# Mutating a nanobody against a HEPN domain-containing protein

Target, a HEPN domain-containing protein from Bacillota: MTGYEKYEHWLTLAKYDVETAKILLDAKRYSYVPALCQQSIERMLKGMFVCHTGKEASKTHNIPFLANKLTQNNEFLEKESGKRFRDEKDDKEEFMVDLMFYYMSDYPFSYKKFSERFIEEKVAAELYNNSIKLLEWLESFQTD

Starting nanobody: EVQLVESGGGLVQAGGSLRLSCVASGITDKMLIVAWYRQPPGNERDWVATIGGRIREYADSVKGRFTVSRDNAKNTLYLQMNSLEPEDTATYYCWDYLQKIWGQGTLVTVSS

A model of the two together, with the target as the first chain:
């Protein structure tokens, strides 16, 4: 498969993930929304990496790391789109970190607070809406 | 290798204030998601607060008295502790969620 064909595969999966997140949001199944949003963005970044570098991305859930690795590729940075990505990426980092926070469930902060960590509608909707904006931003770098 | 170093602990009278710092040493990216824990003498570690992107979360016992913050220029995370009580006496640790490492701890003693 070409790099673009591999990107198209990752994009298809990413879009399926975020569409599933919307279905769950509408069905009031809020706790799964962050996981799907995180996975969608992760897949989009992995697709961009293979498309622009010809190499497979690292196997990680650390989406700020994946975005940063893309800015370390000289061929990508030679393109105007690569320079724009580098210049704009830091503005997106805070949301990427917040999304990872809601995605991570390896260790409870406190058992007393476990039930209070269930995602409310407002938080789930905010995470979904910002994920859509981030995905649109990531898609904007697929030019020519 | 990344290591976390806490500082700023000490002896303080009840009602007083203290600011703890957590700094990553070695070659590393920014500390992205960090929690503060404390271990009272003879007890287990208890969660105190967490800082992430925009996220600031606190244990009920410290809400309104403790504040987490970040100084990006110094790559340093802070725990500002106000209105300290004897029950706040503990060794305070920072924990990096992504690297899964603890700091060495800094002792805070609050006297009556």
């Amino acid at each position: 498969m070409t790099g673009y064909e591999k990107y198209e595969h990752w994009l298809t999966l990413a879009k399926y993930d975020v569409e599933t997140a919307k279905i769950l949001l509408d069905a009031k199944r809020y706790s799964y929304v962050p996981a799907l949003c995180q996975q969608s963005i992760e897949r989009m970044l992995k697709g961009m990496f293979v498309c622009h570098t010809g190499k497979e991305a690292s196997k990680t859930h650390n989406i700020p790391f994946l975005a940063n690795k893309l800015t370390q590729n000289n061929e990508f940075l030679e393109k105007e789109s690569g320079k724009r990505f580098r210049d704009e990426k830091d503005d997106k980092e805070e949301f990427m970190v917040d999304l990872m926070f809601y995605y991570m469930s390896d260790y409870p902060f406190s058992y007393k607070k476990f039930s209070e960590r269930f995602i409310e509608e407002k938080v789930a909707a905010e995470l979904y809406n910002n994920s859509i904006k981030l995905l649109e931003w990531l898609e904007s770098f697929q030019t020519d | 290798e990344v290591q976390l170093v806490e500082s700023g602990g000490g002896l303080v009278q009840a009602g007083g204030s203290l600011r703890l710092s957590c700094v990553a040493s070695g070659i590393t990216d920014k500390m992205l998601i960090v929690a503060w824990y404390r271990q009272p003498p003879g007890n287990e570690r208890d969660w105190v607060a967490t800082i992430g992107g925009r996220i600031r979360e606190y244990a009920d016992s410290v809400k309104g008295r403790f504040t987490v913050s970040r100084d990006n220029a110094k790559n340093t995370l802070y725990l500002q502790m106000n209105s300290l009580e004897p029950e706040d006496t503990a060794t305070y640790y920072c924990w990096d969620y992504l690297q899964k490492i603890w700091g060495q701890g800094t002792l805070v003693t609050v006297s009556s």

The site centred on a target helix carrying acidic E93, E94 and D98 beside hydrophobic V97, M100, F101 and Y102. The binder's CDR1 and CDR2 lay against it, while CDR3 and the framework reached the following loop, around target M104 and F109.

All structures and binding outcomes here were computed, not measured. Numbering is sequential along each chain and follows no antibody scheme. Mutations are always in the binder, and each trial started from the best design so far, the incumbent.

## Trial 1: I to P at position 33

I33 in CDR1 rested against target M100 and F101. With proline in its place, predicted binding was maintained, and the incumbent stayed. P33 met target V97 and F101 in a shifted pose. Binder M31 gained packing on the helix, perhaps offsetting losses such as the salt bridge from binder K30 to target E93.

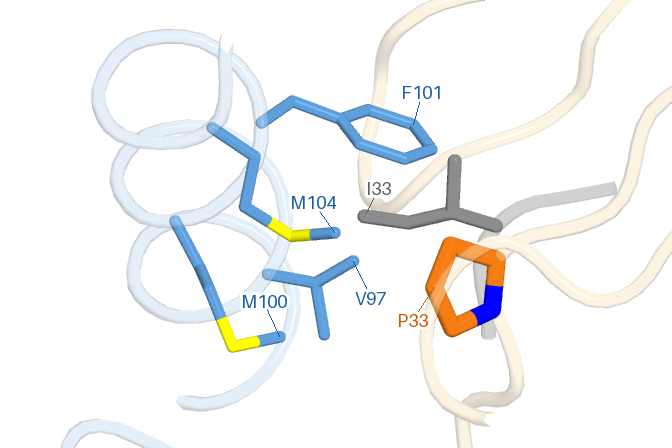
I to P at position 33, with the old side chain gray, the new one orange, and target V97, M100, F101 and M104 blue. Only one of the repeated predictions is pictured each time, with dashes for its possible hydrogen bonds; some don't hold up in repeat predictions, and the text doesn't count them.

## Trial 2: I to P at position 55

I55 in CDR2 sat against target D98, F101 and Y102. Relative to the incumbent, proline gave an equivalent predicted binder and was not kept. P55 touched the same residues, so its compact ring apparently substituted adequately.

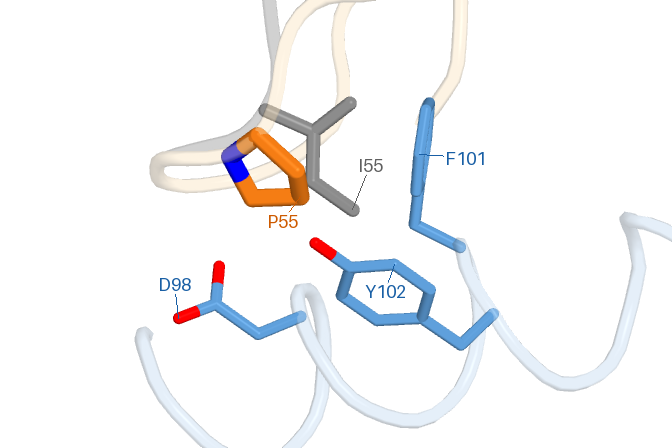
I to P at position 55, beside target D98, F101 and Y102.

## Trial 3: Y to D at position 97

Y97 in CDR3 contacted target M104 and F109. The aspartate variant was predicted to be just as able to bind, and tyrosine stayed. D97 only grazed target M104 and S105, suggesting that the ring's packing contributed little in this design.

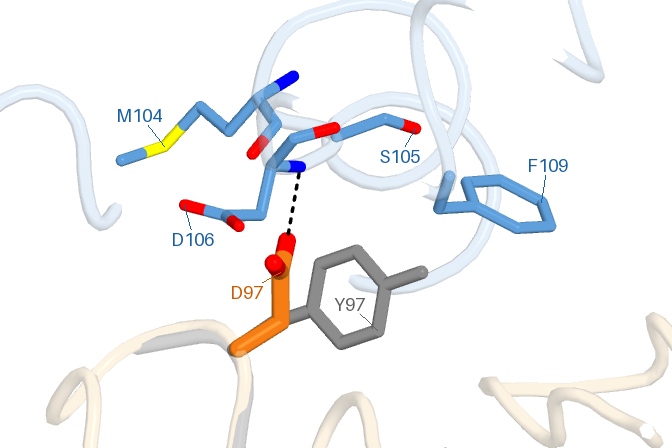
Y to D at position 97, with target M104, S105, D106 and F109.

## Trial 4: E to Q at position 57

E57 in CDR2 lay against target F101. The change to glutamine reinforced the modelled interaction, and this variant became the incumbent.

Q57 kept that contact. Binder I55 gained a backbone hydrogen bond to target D98, and binder K63 no longer sat near the like-charged target K113, although packing on target F109 was lost. Glutamine has nearly glutamate's shape without its charge, which probably suits an aromatic patch on an acidic helix.

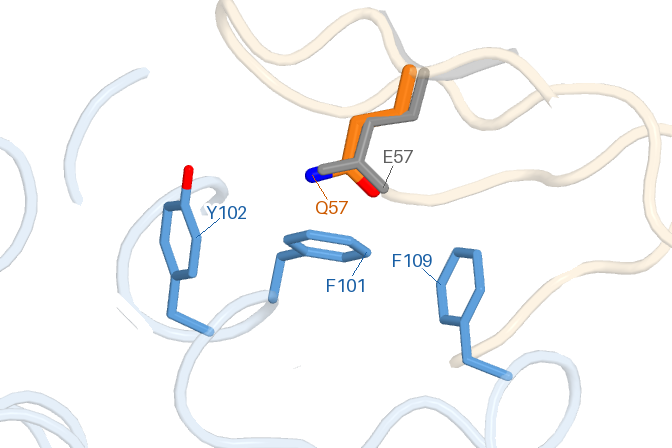
E to Q at position 57, near target F101, Y102 and F109.

## Trial 5: I to Y at position 55 and Y to N at position 97

Binder I55 contacted target D98, F101 and Y102, while binder Y97 now only brushed target F101 and the loop. With tyrosine and asparagine in their respective places, predicted binding was greatly reduced, and the pair was dropped. No reliable pose emerged. Tyrosine may have been too bulky at 55, but neither mutation was tested alone.

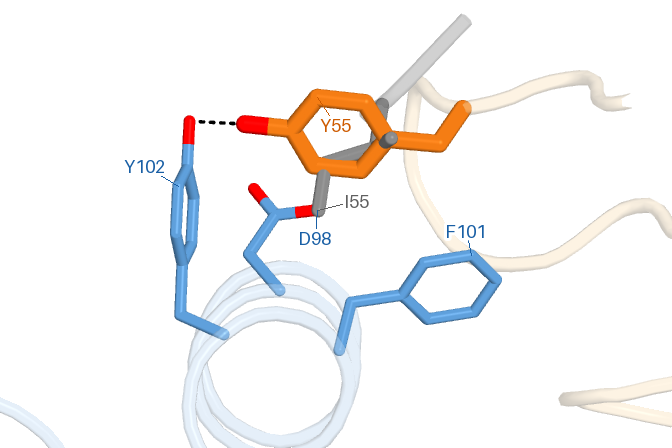
I to Y at position 55, with target D98, F101 and Y102.

## Trial 6: G to A at position 53

G53 in CDR2 made a backbone hydrogen bond to target D98. Compared with the incumbent, alanine made an equivalent binder in the prediction, so glycine remained. A53 kept the bond and added packing against target E94 and V97. That gain may have been cancelled by losses elsewhere, including binder K30's salt bridge and binder I55's backbone bond.

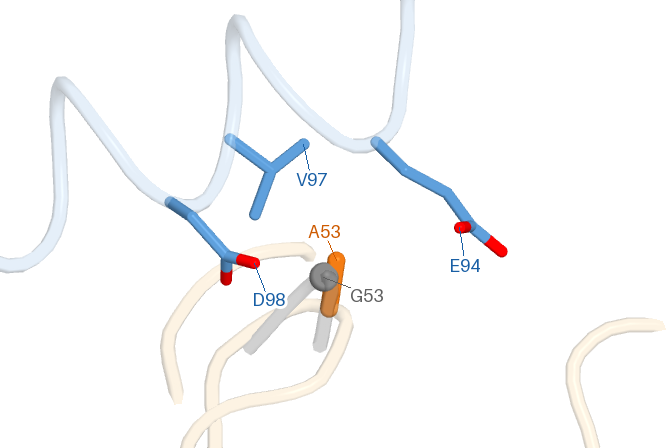
G to A at position 53, beside target E94, V97 and D98.

## Trial 7: Y to D at position 97

In the Q57 background, binder Y97 lightly touched target F101, M104, D106 and P108. The aspartate variant was expected to bind about as well and was not adopted. D97 packed against target F109 and formed a salt bridge with target R117. Binder T50 lost target F101 and binder I55 lost its backbone bond, so the exchange apparently came out even.

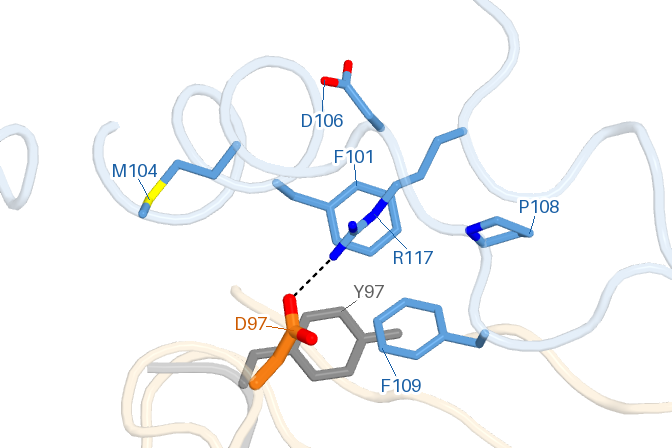
Y to D at position 97, with target F101, M104, D106, P108, F109 and R117.

## Trial 8: I to G at position 55

Binder I55 leaned on target D98, F101 and Y102, with a backbone bond to the aspartate. Removing its side chain left the computed binding strength essentially undisturbed, and the incumbent stood. G55 only skimmed target D98 and F101, and binder G53 also lost its backbone bond. The contacts do not explain this tolerance.

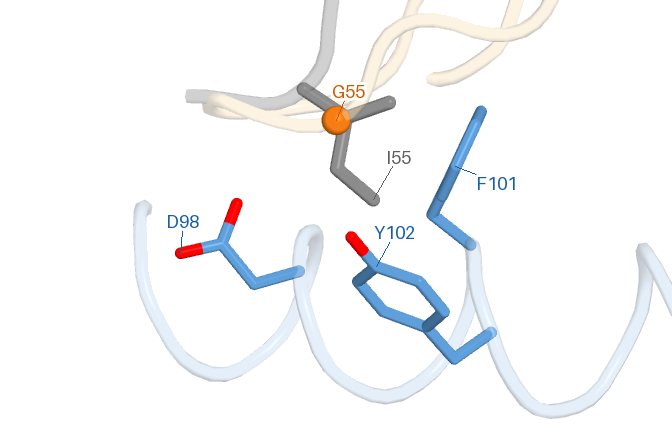
I to G at position 55, near target D98, F101 and Y102.

## Trial 9: L to I at position 32

L32 in CDR1 spanned target P64 and V97. With isoleucine there, predicted binding was reduced, so leucine stayed. I32 retained only target V97, and the pose shifted. Isoleucine branches closer to the backbone, so shape probably mattered more than hydrophobicity here.

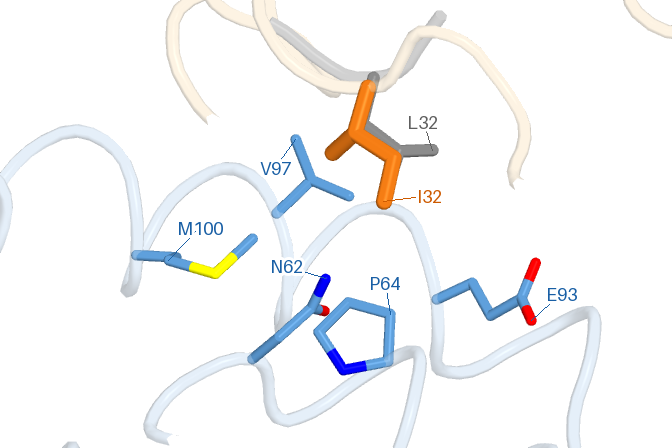
L to I at position 32, with target N62, P64, E93, V97 and M100.

## Trial 10: M to L at position 31

M31 in CDR1 had no consistent contact with the target. Relative to the incumbent, leucine made a better predicted binder and was carried forward. L31 had no lasting contact either, though binder D60 no longer sat near the like-charged target E116. The direct contacts offer no explanation, and an effect on CDR1's conformation is only a possibility.

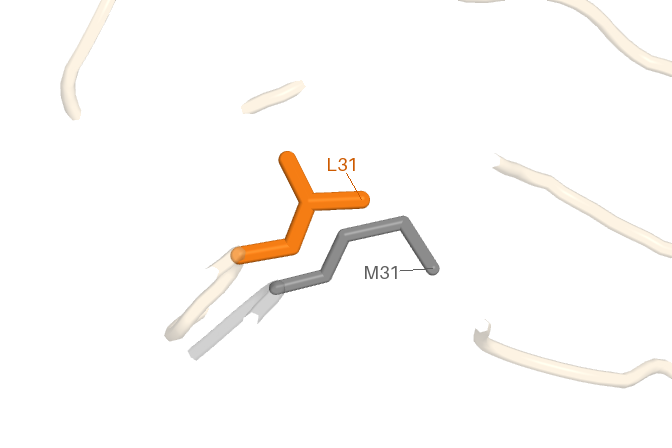
M to L at position 31, with no target residue close enough to be drawn.

## Trial 11: Y to E at position 97

Binder Y97 now rested on target F101 and Y107. The glutamate variant was predicted to be equally able to bind, leaving the incumbent in place. E97 made only glancing contact with target M104, D106 and P108, so the ring again seemed dispensable.

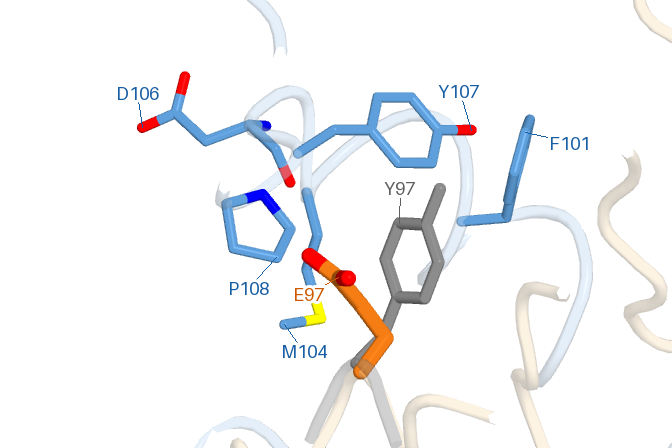
Y to E at position 97, near target F101, M104, D106, Y107 and P108.

## Trial 12: G to H at position 53

Binder G53 held target D98 through its backbone. Histidine severely undermined the modelled interaction and was discarded. H53 packed against target E94 and V97 but lost the hydrogen bond, while binder L32 and I33 both lost target V97. The large ring likely crowded the helix and disturbed the neighbouring CDR1.

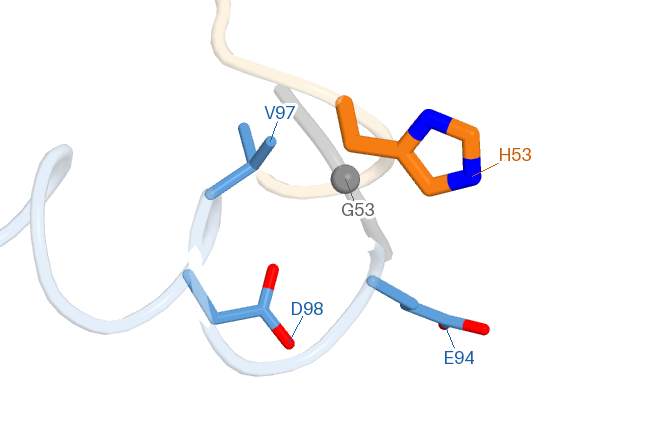
G to H at position 53, beside target E94, V97 and D98.

## Trial 13: G to A at position 53

Binder G53, with its backbone bond to target D98, was changed to alanine in a design that now carried L31. With this mutation applied, predicted binding was reduced, and the incumbent stayed. A53 again kept the bond and touched target E94 and V97. This time binder D60 approached target E116 and binder Y97 lost target F101, so the cost may have arisen away from the added methyl group.

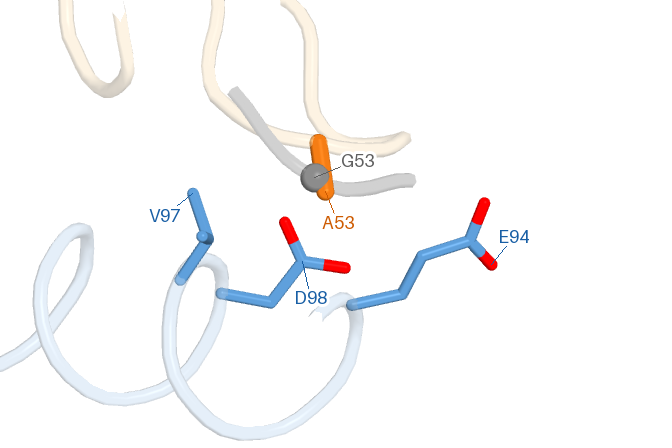
G to A at position 53, with target E94, V97 and D98.

## Trial 14: G to K at position 52

G52 in CDR2 just reached target V97 and D98. The lysine variant was predicted to be far less able to bind and was set aside. It gave no dependable pose to inspect. Lysine might seem a natural partner for an acidic helix, but there was probably no room for its long side chain.

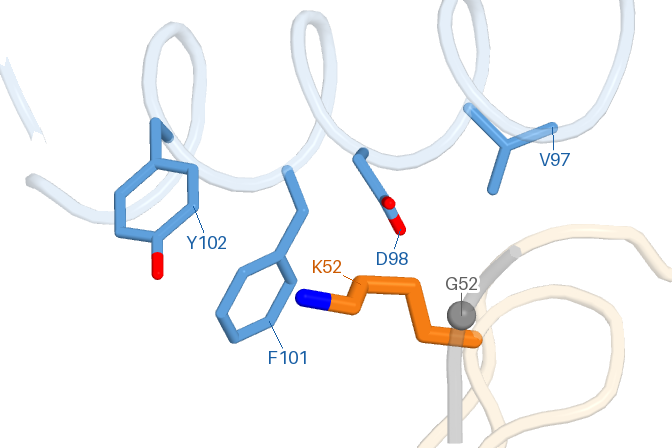
G to K at position 52, near target V97, D98, F101 and Y102.

## Trial 15: G to A at position 53 and I to V at position 55

Binder G53 and I55 both made backbone bonds to target D98, and the isoleucine also lay against target D98, F101 and Y102. Together, the mutations reinforced the predicted interaction, and both entered the incumbent.

V55 preserved isoleucine's contacts, while A53 kept its bond and added target E94 and V97. Binder D60 gained packing and a backbone bond with target E116, despite their like charges, and some CDR1 packing was lost. Alanine alone had been unfavourable in this same background, so the smaller valine may have helped the loop accommodate it. Valine alone was never tested.

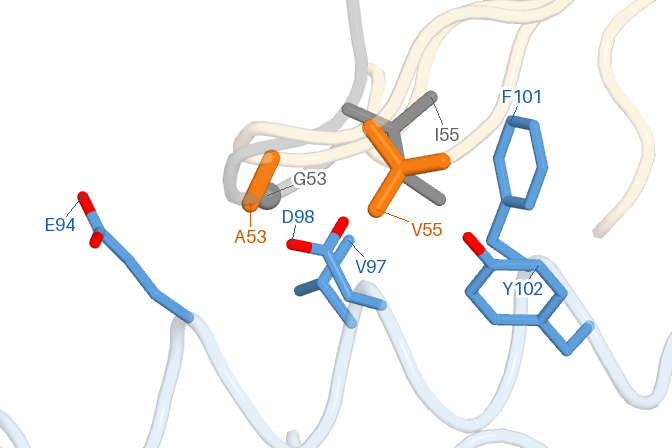
G to A at position 53 and I to V at position 55, with target E94, V97, D98, F101 and Y102.

## Trial 16: R to T at position 54

R54 in CDR2 packed against target E94, formed a salt bridge with it, and made a backbone bond to target D98. With threonine substituted, predicted binding was enhanced, and this design became the incumbent.

T54 gave up target E94 but kept the backbone bond and added a side-chain hydrogen bond to target D98. Binder Y97 also gained a hydrogen bond to target K113. A short hydroxyl-bearing side chain may be cheaper to hold in place than a flexible arginine, whose salt bridge competes with water.

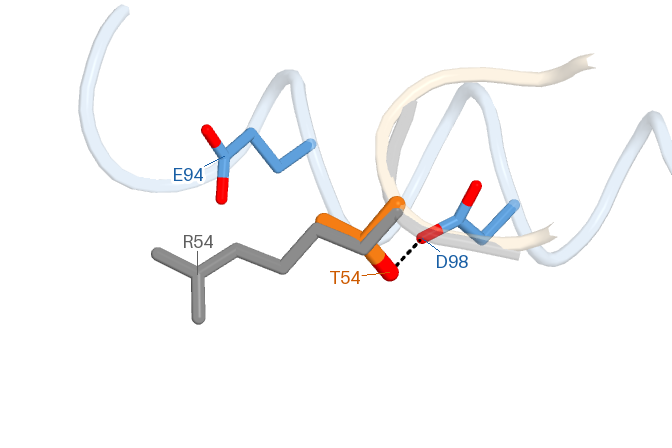
R to T at position 54, beside target E94 and D98.

## Trial 17: Y to E at position 97

Binder Y97 now contacted target M104 and Y107 and hydrogen-bonded to target K113. Relative to the incumbent, glutamate made a poorer predicted binder and was not kept. E97 retained only target M104, while binder Y37 lost target P108 and binder D46 lost target K112. Replaceable earlier, the tyrosine seemed in this background to support the framework's contacts as well as its own.

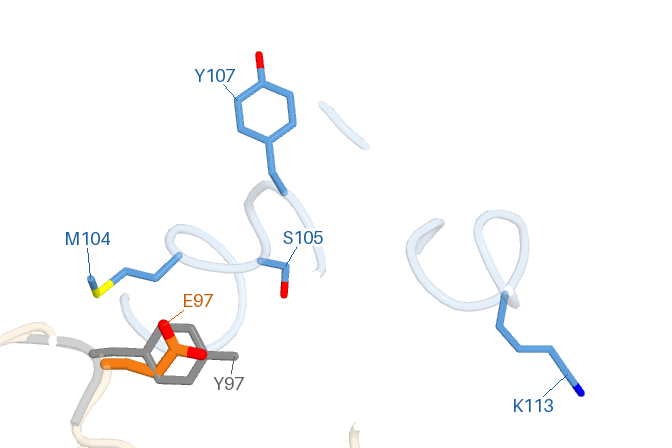
Y to E at position 97, with target M104, S105, Y107 and K113.

## The resulting design

The best design came from trial 16 and was predicted to bind far better than the start, with a confidently modelled interface. It carried M to L at position 31, G to A at 53, R to T at 54, I to V at 55 and E to Q at 57.

Final nanobody: EVQLVESGGGLVQAGGSLRLSCVASGITDKLLIVAWYRQPPGNERDWVATIGATVRQYADSVKGRFTVSRDNAKNTLYLQMNSLEPEDTATYYCWDYLQKIWGQGTLVTVSS

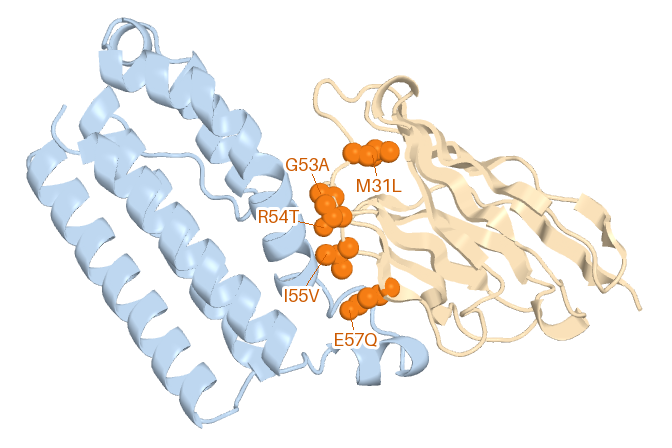
The whole final complex, with the target pale blue, the binder pale orange and the side chains that differ from the start as orange spheres.

## What this target wants from a binder

The predictions favoured a compact CDR2 gathered around target D98. Binder A53, T54 and V55 each made a backbone bond to it, and the threonine added its hydroxyl. Alanine at 53 helped only when paired with valine at 55. At binder position 57, neutral glutamine was preferred to glutamate against target F101, which binder I33, T50 and V55 also covered.

In CDR1, the predictions favoured leucine at 32, against target V97, and at 31, away from direct contact, while binder K30 paired with target E93. Binder Y97 and L98 covered target M104, and framework residues Y37, D46 and W47 extended the interface from target P108 to E116. Tyrosine at 97 was preferred to glutamate once the other mutations were in place.

The changes to avoid, by these predictions, were large side chains at binder positions 52 and 53, isoleucine at 32, and tyrosine at 55 combined with asparagine at 97.